# Designing a two-helix binder for a VRR-NUC domain: greasy strands beside a charged helix

Suppose you had to cover a protein surface that changed character every few ångströms. Exposed strands offered nonpolar side chains, a nearby loop added aromatic ones, and a neighboring helix carried positive and negative charges almost side by side. A binder had to bury the grease without stranding its own polar groups, and place charge where it would meet its opposite.

That was the problem posed by the target, a VRR-NUC domain-containing protein from Brevundimonas. Structures and outcomes alike were computed, the outcomes from how a structure prediction model scored each interface; nothing was measured.

Target sequence: MTEDALQKLVVRFLKIAAPNLVFYHPANGGFRNVKEAAKLKAMGVKAGVADLAVVLPDLRAAFIELKTATGRINANQAEFQSTCDRLGIPYAVCRSVDDVAATLTGWGVPLRARSPE

Starting binder sequence: SEEFEFPSPESERRRELKKEVVKGGQKFLAALTQLLWLLEKLRKSRDDDDDDDDPDESDELLAAIDKQAKNYRKARESLRRARKRLAQ

The predicted pose of the binder on its target:
Amino acid sequence: MTEDALQKLVVRFLKIAAPNLVFYHPANGGFRNVKEAAKLKAMGVKAGVADLAVVLPDLRAAFIELKTATGRINANQAEFQSTCDRLGIPYAVCRSVDDVAATLTGWGVPLRARSPE
Amino acid sequence: SEEFEFPSPESERRRELKKEVVKGGQKFLAALTQLLWLLEKLRKSRDDDDDDDDPDESDELLAAIDKQAKNYRKARESLRRARKRLAQ
């Protein structure tokens, strides 16, 4: 299974099991104007270092990196993870929908039962 | 699923609030991500014993951190208010 296929499964799962959860893929530094985005990028702000960013029920942010069974986080992802860990911001590497479900439950996100086919 | 609903002031208000929650949440997450990178850059510059940093570059970094911290707090508060209104 590719990381892209895993991401699609996870997004579908979230829409069913956690329909009130706000999440997004932080690909390019968000919704800043072009001038500010270029300035932040020049200062070393990086995009795409986590596949999902979520808002927890208590308004904490948390991040999930999706990897295949054998995939490893890269140096940029490890650096971001280290920053999250130091600041007490939840960061997890998940390799399946089950991993995501367990992670979200541990973070206090209520999950509905999955819809049967 | 089908989206069929009768228009009403209450239904329109809830739809707009849901849009605000999604948009506010995404802004909150983006601001935090940017702030985390800037804080990491600051930490690395302080941990480096090599004193080759340009003072103007350091001031620019601190200004960017201050701006993103303000963006983060504002986005978080806007999100908090929107979620509270939607729950009513």
């Amino acid at each position: 299974m590719t990381e892209d296929a895993l991401q699609k499964l996870v997004v579908r799962f979230l829409k069913i099991a956690a329909p009130n959860l706000v999440f997004y893929h932080p690909a390019n530094g968000g919704f800043r104007n072009v001038k500010e985005a270029a300035k932040l990028k020049a200062m070393g702000v990086k995009a795409g270092v986590a596949d999902l960013a979520v808002v927890l029920p208590d308004l904490r942010a948390a991040f999930i990196e999706l990897k295949t069974a054998t995939g490893r986080i890269n140096a940029n992802q490890a650096e971001f993870q280290s920053t999250c860990d130091r600041l007490g911001i939840p960061y997890a590497v998940c390799r399946s929908v089950d991993d995501v479900a367990a992670t979200l439950t541990g973070w206090g996100v209520p999950l509905r039962a999955r819809s049967p086919e | 699923s089908e989206e069929f609903e009768f228009p009403s002031p209450e239904s329109e208000r809830r739809r707009e609030l849901k849009k605000e929650v999604v948009k506010g949440g995404q802004k909150f997450l983006a601001a935090l991500t940017q702030l985390l990178w800037l804080l990491e850059k600051l930490r690395k510059s302080r941990d480096d014993d090599d004193d080759d940093d340009d003072p103007d570059e350091s001031d620019e970094l601190l200004a960017a951190i201050d701006k993103q911290a303000k963006n983060y707090r504002k986005a978080r508060e806007s999100l908090r208010r929107a979620r509270k209104r939607l729950a009513q």

On the target, the strands supplied Ala53, Val54, Val55, Leu59 and Ala61, with Phe23 and Tyr24 in the loop and Glu79, Phe80, Thr83 and Arg86 on the helix. The binder's first helix did most of the work, with Phe28, Leu29 and Leu36 against nonpolar surface and Glu40 among the charges. Its second helix reached Leu59 through Leu79, Arg80 and Arg83. This starting design was the first parent, and each design below was compared with the parent of its moment.

## Proline in place of Gly25, glutamate in place of Leu61

This design changed both helices, and it scored far below the parent, which stayed in place. Gly25, on the first helix, had lightly met the target's Val22 and Val55, while Leu61, on the second, had brushed Met43. With both changes made, the model settled on no reliable placement. Proline disrupts helices, which may have contributed, but the pair was never separated.

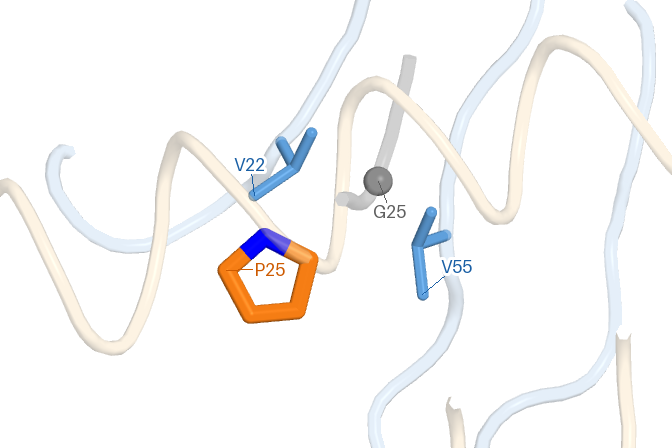
Proline in place of the binder's Gly25, laid onto the earlier design's pose, near the target's Val22 and Val55; the old side chain is gray, the new one orange and the target's residues blue. Dashes in these pictures mark polar contacts in a single prediction; the text goes by what most predictions agree on, which may be fewer bonds.

## Glutamine in place of Phe28

Here a single change on the first helix was expected to hurt, and the parent was kept. Phe28 had rested against the target's Val55 and Ala61. With glutamine there, the modelled pose was no longer dependable. The likely reason is polarity: an amide is a poor substitute for an aromatic ring on a nonpolar patch.

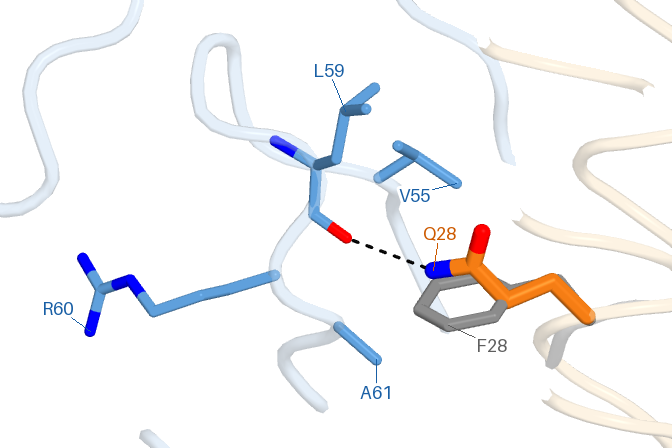
Glutamine in place of the binder's Phe28, with the target's Val55, Leu59, Arg60 and Ala61.

## Asparagine in place of Glu40, lysine in place of Arg83

Together these changes scored level with the parent, which was retained. Glu40 had paired with the target's Arg86 and hydrogen-bonded to Thr83, but sat near the like-charged Glu79. Asparagine kept only the Thr83 bond. On the second helix, Arg83 had bonded to the backbone of Leu56 and Pro57; lysine held on to Leu59 alone. Losing the attraction to Arg86 may have been offset by losing the repulsion from Glu79.

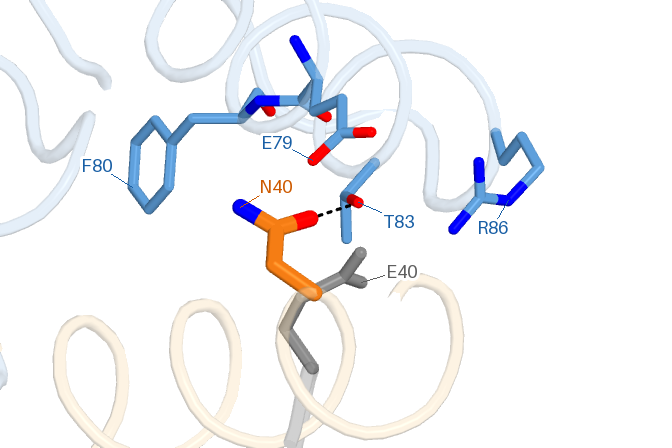
Asparagine in place of the binder's Glu40, with the target's Glu79, Phe80, Thr83 and Arg86.

## Glycine in place of Ala31

This design was predicted to make no real difference, so the parent was unchanged. Ala31, on the first helix, had no steady contact with the target, and neither did glycine. With so little side chain involved either way, a flat result was plausible.

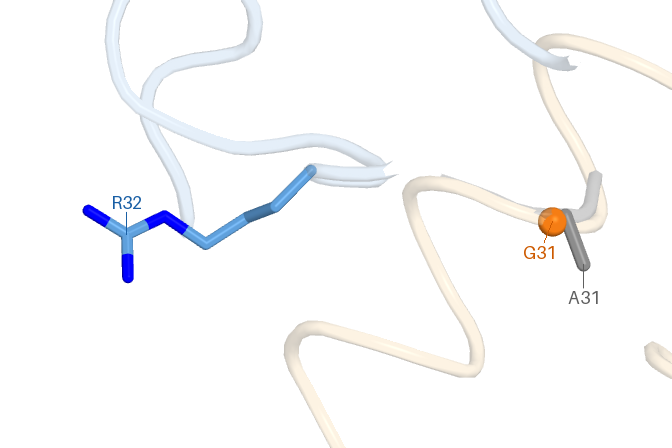
Glycine in place of the binder's Ala31, with the target's Arg32.

## Leucine in place of Arg43, glycine in place of Lys67

The pair scored below the parent and was not carried forward. Arg43, on the first helix, had lain along the target's Arg86 despite their like charges; leucine only grazed it. Lys67, on the second helix, had come near Glu36, and glycine reached nothing. Lost contact at both places may have mattered, and the design could not say which counted more.

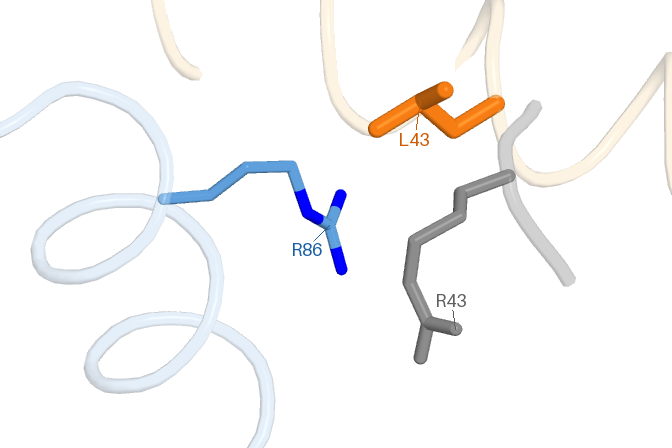
Leucine in place of the binder's Arg43, with the target's Arg86.

## Valine in place of Gln26

This change on the first helix scored about the same as the parent, which remained the reference. Gln26 had leaned on the target's Tyr24, and valine did too. An aromatic ring can accept either side chain as a neighbor, which probably explains the tie.

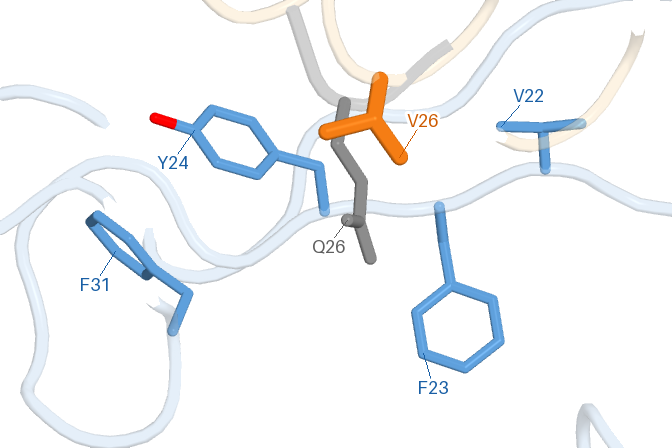
Valine in place of the binder's Gln26, with the target's Val22, Phe23, Tyr24 and Phe31.

## Valine in place of Arg80, methionine in place of Arg83

Two arginines left the second helix at once, and the design was still expected to match the parent, which stayed. Arg80 had covered the target's Leu59, and valine did the same. At position 83, methionine gave up the backbone hydrogen bonds to Leu56 and Pro57 but kept Leu59. Nonpolar side chains suit a leucine, which may have made up for the lost bonds.

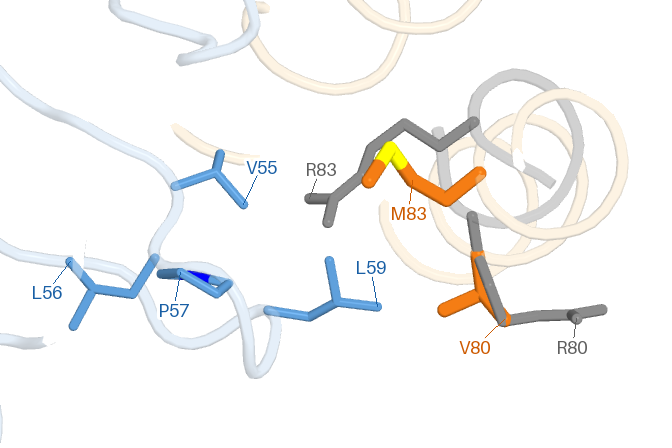
Valine in place of the binder's Arg80 and methionine in place of Arg83, with the target's Val55, Leu56, Pro57 and Leu59.

## Phenylalanine in place of Gly25, aspartate in place of Ala31

This design scored far below the parent and was dropped. Gly25 had only a light touch on the target's Val22 and Val55, and Ala31 had no steady contact. Once both were changed, the model gave no trustworthy pose. A large ring may not have fitted where glycine had been, although aspartate's share remained unknown.

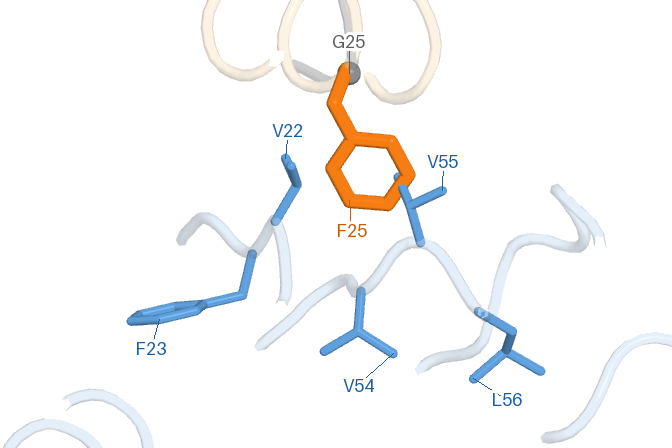
Phenylalanine in place of the binder's Gly25, laid onto the earlier design's pose, with the target's Val22, Phe23, Val54, Val55 and Leu56.

## Glutamate in place of Gln34

This single change on the first helix was expected to help, and the design became the new parent. Gln34 had rested on the target's Leu40; glutamate touched it only faintly. That contact could not account for the gain. The new negative charge might have, since the target's Lys46 lay in the same region, but no salt bridge was seen at this stage.

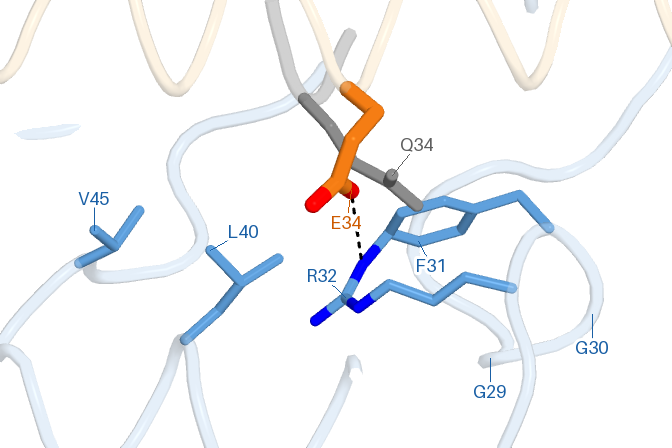
Glutamate in place of the binder's Gln34, with the target's Gly29, Gly30, Phe31, Arg32, Leu40 and Val45.

## Serine in place of Leu29, phenylalanine in place of Leu61

Against the Glu34 parent, this design scored far below, and the parent held. Leu29 had been nestled among the target's Phe23, Tyr24, Ala53, Val54, Val55 and Ala61, whereas Leu61 had just reached Met43. The modelled complex was no longer reliable. Serine is small and polar, a likely handicap in that nonpolar setting, though the second change was present too.

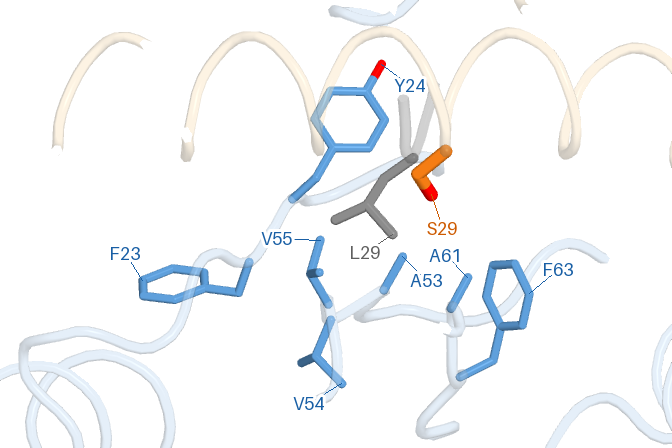
Serine in place of the binder's Leu29, laid onto the earlier design's pose, with the target's Phe23, Tyr24, Ala53, Val54, Val55, Ala61 and Phe63.

## Alanine in place of Val22, glutamine in place of Arg83

This pair was expected to hurt, so the parent did not change. The binder's Val22 had lightly met the target's own Val22, and alanine did likewise. Glutamine at position 83 lost the backbone bonds to Leu56 and Pro57 and merely skimmed Leu59. The weaker hold on Leu59 may be the reason, but the two changes were not tested apart.

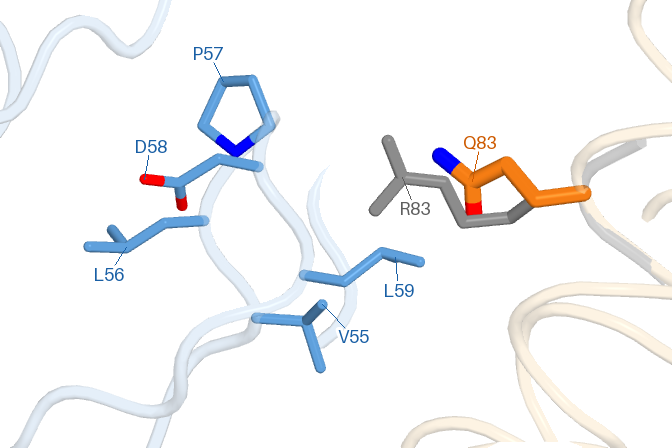
Glutamine in place of the binder's Arg83, with the target's Val55, Leu56, Pro57, Asp58 and Leu59.

## Valine in place of Arg80

Tried alone, this change scored level with the parent, which was kept. Valine covered the target's Leu59 as Arg80 had. Nearby, the unchanged Arg83 lost its bond to the backbone of Leu56 and its contact with Pro57. The nonpolar match with Leu59 perhaps compensated.

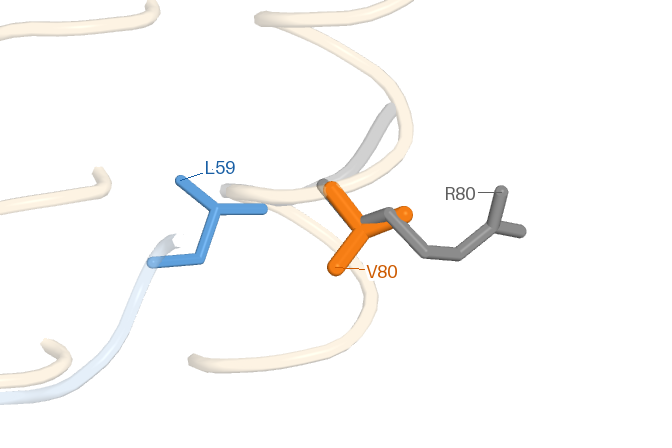
Valine in place of the binder's Arg80, with the target's Leu59.

## Phenylalanine in place of Leu29, glutamine in place of Glu40

Both changes fell on the first helix, and the design scored far below the parent, which stayed. Leu29 had sat in its nonpolar surroundings, and Glu40 had paired with the target's Arg86 and bonded to Thr83. No dependable pose came back. The bulkier ring may have been too large for leucine's place, but the loss of Glu40's charge could equally have contributed.

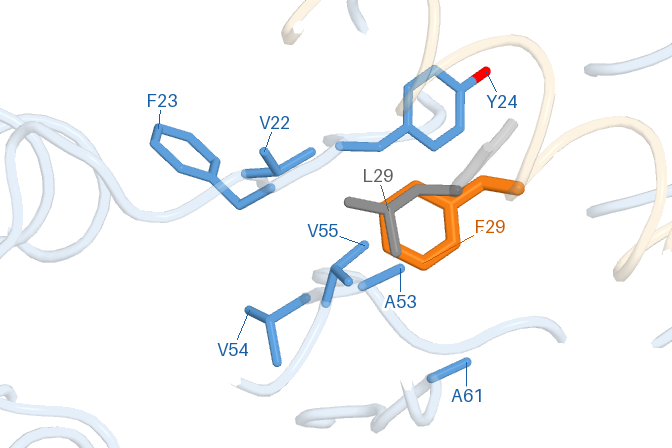
Phenylalanine in place of the binder's Leu29, with the target's Val22, Phe23, Tyr24, Ala53, Val54, Val55 and Ala61.

## Glycine in place of Arg80

This lone change on the second helix was expected to hurt, and the parent was retained. Arg80 had covered the target's Leu59; glycine, with no side chain to offer, left it without steady contact. Since valine had scored level here, the inference is that coverage of Leu59 mattered more than arginine's charge.

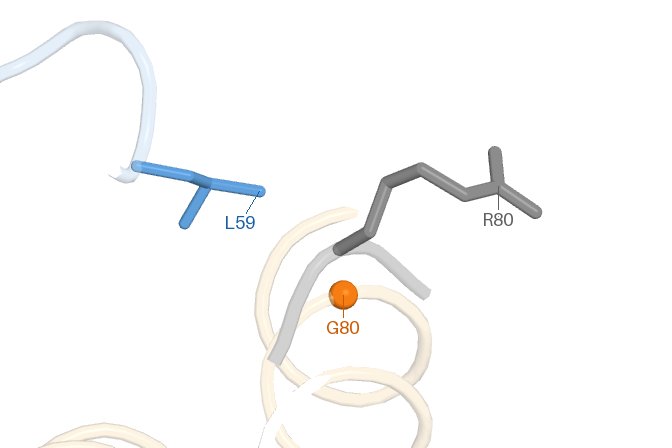
Glycine in place of the binder's Arg80, with the target's Leu59.

## Alanine in place of Gly25, glutamine in place of Lys41

Even these modest changes to the first helix scored far below the parent, which remained. Gly25 had slight contact with the target's Val22 and Val55, and Lys41 had lain against Met43. The model again found no reliable arrangement. Room at position 25 may have been tight, but the contacts did not settle the matter, and Lys41 had changed as well.

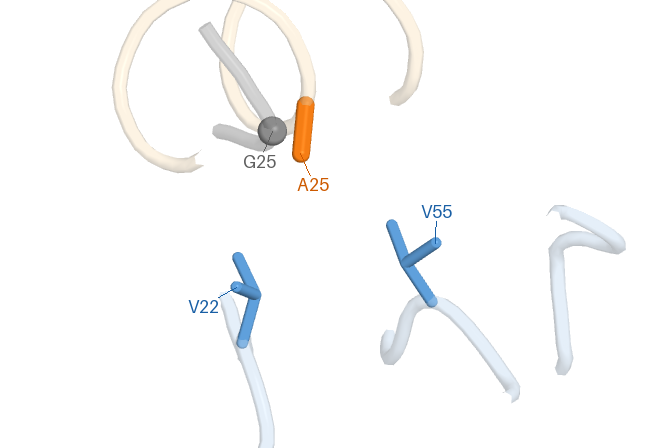
Alanine in place of the binder's Gly25, with the target's Val22 and Val55.

## Threonine in place of Leu32, isoleucine in place of Leu36

This pair on the first helix scored above the parent and took its place. Leu32 had met the target's Phe63; threonine met Ala61 as well. Leu36 had touched Phe63, Phe80 and Ile89, and isoleucine kept those while adding Thr83 and Cys84. Broader contact may explain the gain, which belongs to the pair.

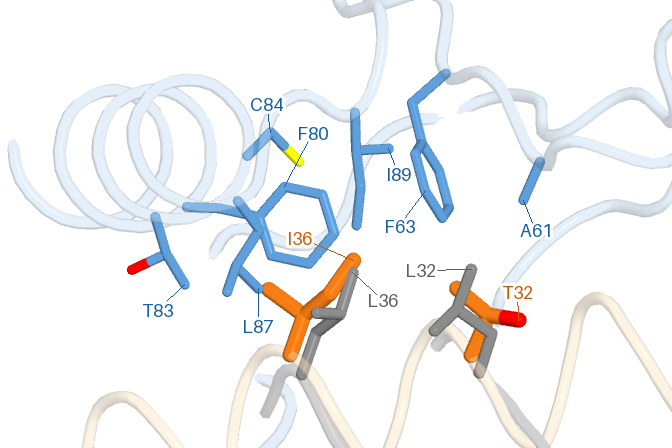
Threonine in place of the binder's Leu32 and isoleucine in place of Leu36, with the target's Ala61, Phe63, Phe80, Thr83, Cys84, Leu87 and Ile89.

## Lysine in place of Gly25, glutamine in place of Glu40

Measured against the Thr32 and Ile36 parent, this design scored far below and was set aside. Gly25 had its usual faint contact with the target's Val22 and Val55, while Glu40 paired with Arg86 and bonded to Thr83. Afterwards no pose could be trusted. A long charged side chain beside valines is a plausible cause, as is the charge lost at Glu40.

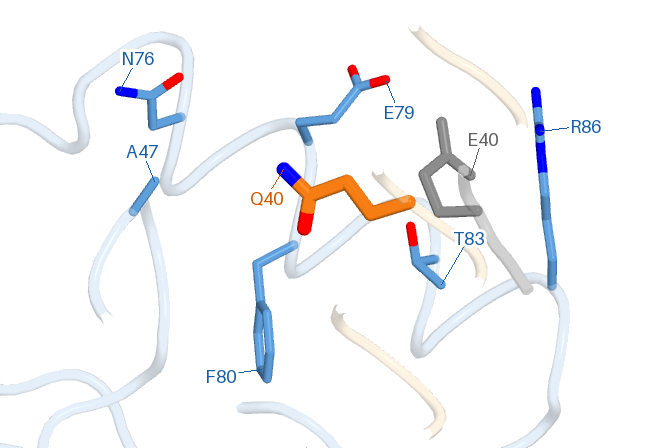
Glutamine in place of the binder's Glu40, with the target's Ala47, Asn76, Glu79, Phe80, Thr83 and Arg86.

## Glutamine in place of Leu39, glutamine in place of Lys67

These two changes, one on each helix, scored level with the parent, so it stayed. Leu39 had only skimmed the target's Leu87, and glutamine lost even that. Lys67 had formed a salt bridge with Glu36, which glutamine did not replace. Both contacts probably sat at the margin and contributed little.

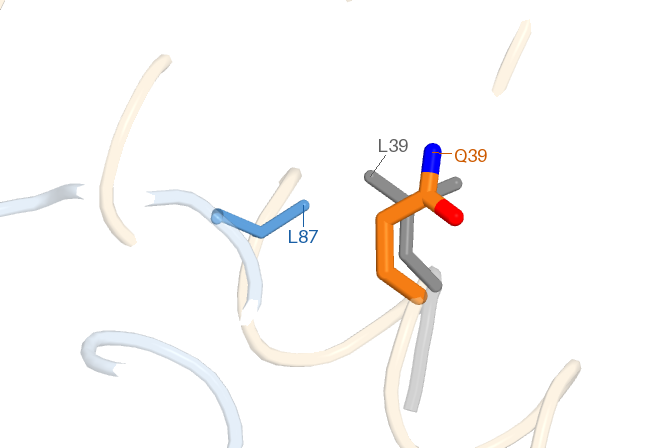
Glutamine in place of the binder's Leu39, with the target's Leu87.

## Valine in place of Ile36, histidine in place of Arg76

This design scored above the parent and replaced it. Valine kept the target's Phe80, Thr83 and Cys84 but let go of Phe63 and Ile89. On the second helix, Arg76 had scarcely met Asp58 and Leu59; histidine lay against Leu59 and hydrogen-bonded to its backbone. The unchanged Thr33 gained Pro26 and Phe63, while Phe28 lost Val55 and Leu59. The new bond may have helped, but the pair was not separated.

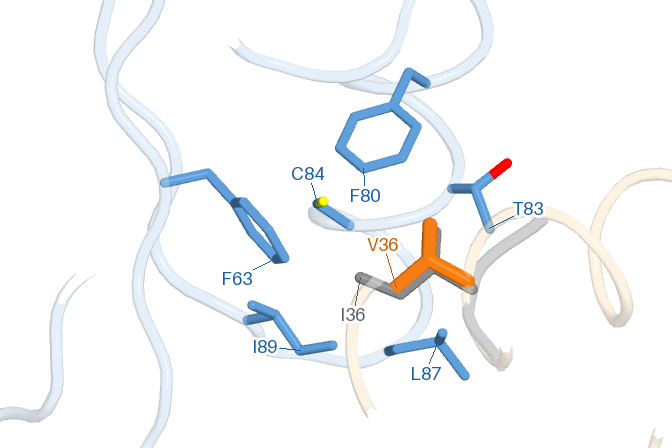
Valine in place of the binder's Ile36, with the target's Phe63, Phe80, Thr83, Cys84, Leu87 and Ile89.

## What this target wants from a binder

That last parent was the best design overall, predicted to score far above the start. It carried Thr32, Glu34, Val36 and His76.

Final binder sequence: SEEFEFPSPESERRRELKKEVVKGGQKFLAATTELVWLLEKLRKSRDDDDDDDDPDESDELLAAIDKQAKNYRKAHESLRRARKRLAQ

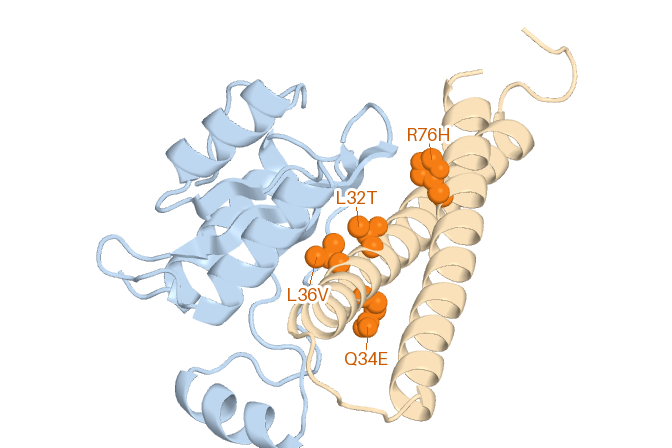
The whole final complex, with the target in pale blue, the binder in pale orange and the side chains that differ from the start as orange spheres.

The predictions favored a nonpolar core on the first helix. Leu29 had the broadest reach, into the target's Phe23, Tyr24 and strand residues; serine and phenylalanine both scored far below there, though each came with another change. Phe28 gave a cleaner lesson, since glutamine alone was expected to hurt. At position 36, a branched nonpolar side chain against Phe80, Thr83 and Cys84 appeared in both designs that improved on leucine and then isoleucine, always with a partner change.

Charge called for care. Glutamate at position 34 helped on its own, and in the final model it formed a salt bridge with the target's Lys46. Glu40 was less clear: asparagine was tolerated alongside another change, while glutamine appeared only in pairs that scored far below. Keeping Arg43 beside Arg86 looked prudent, despite the like charges.

On the second helix, the predictions favored covering Leu59. Arginine or valine served at position 80, but glycine did not. Histidine at position 76 added a bond to Leu59's backbone within a favorable pair. Position 83 accepted lysine or methionine in pairs, while glutamine appeared in one that scored below.

Above all, the predictions advised leaving Gly25 alone. Proline, phenylalanine, alanine and lysine all scored far below, and although each had a partner change, the pattern was consistent. Freedom remained at Gln26, where valine scored level, and at Ala31, where glycine did.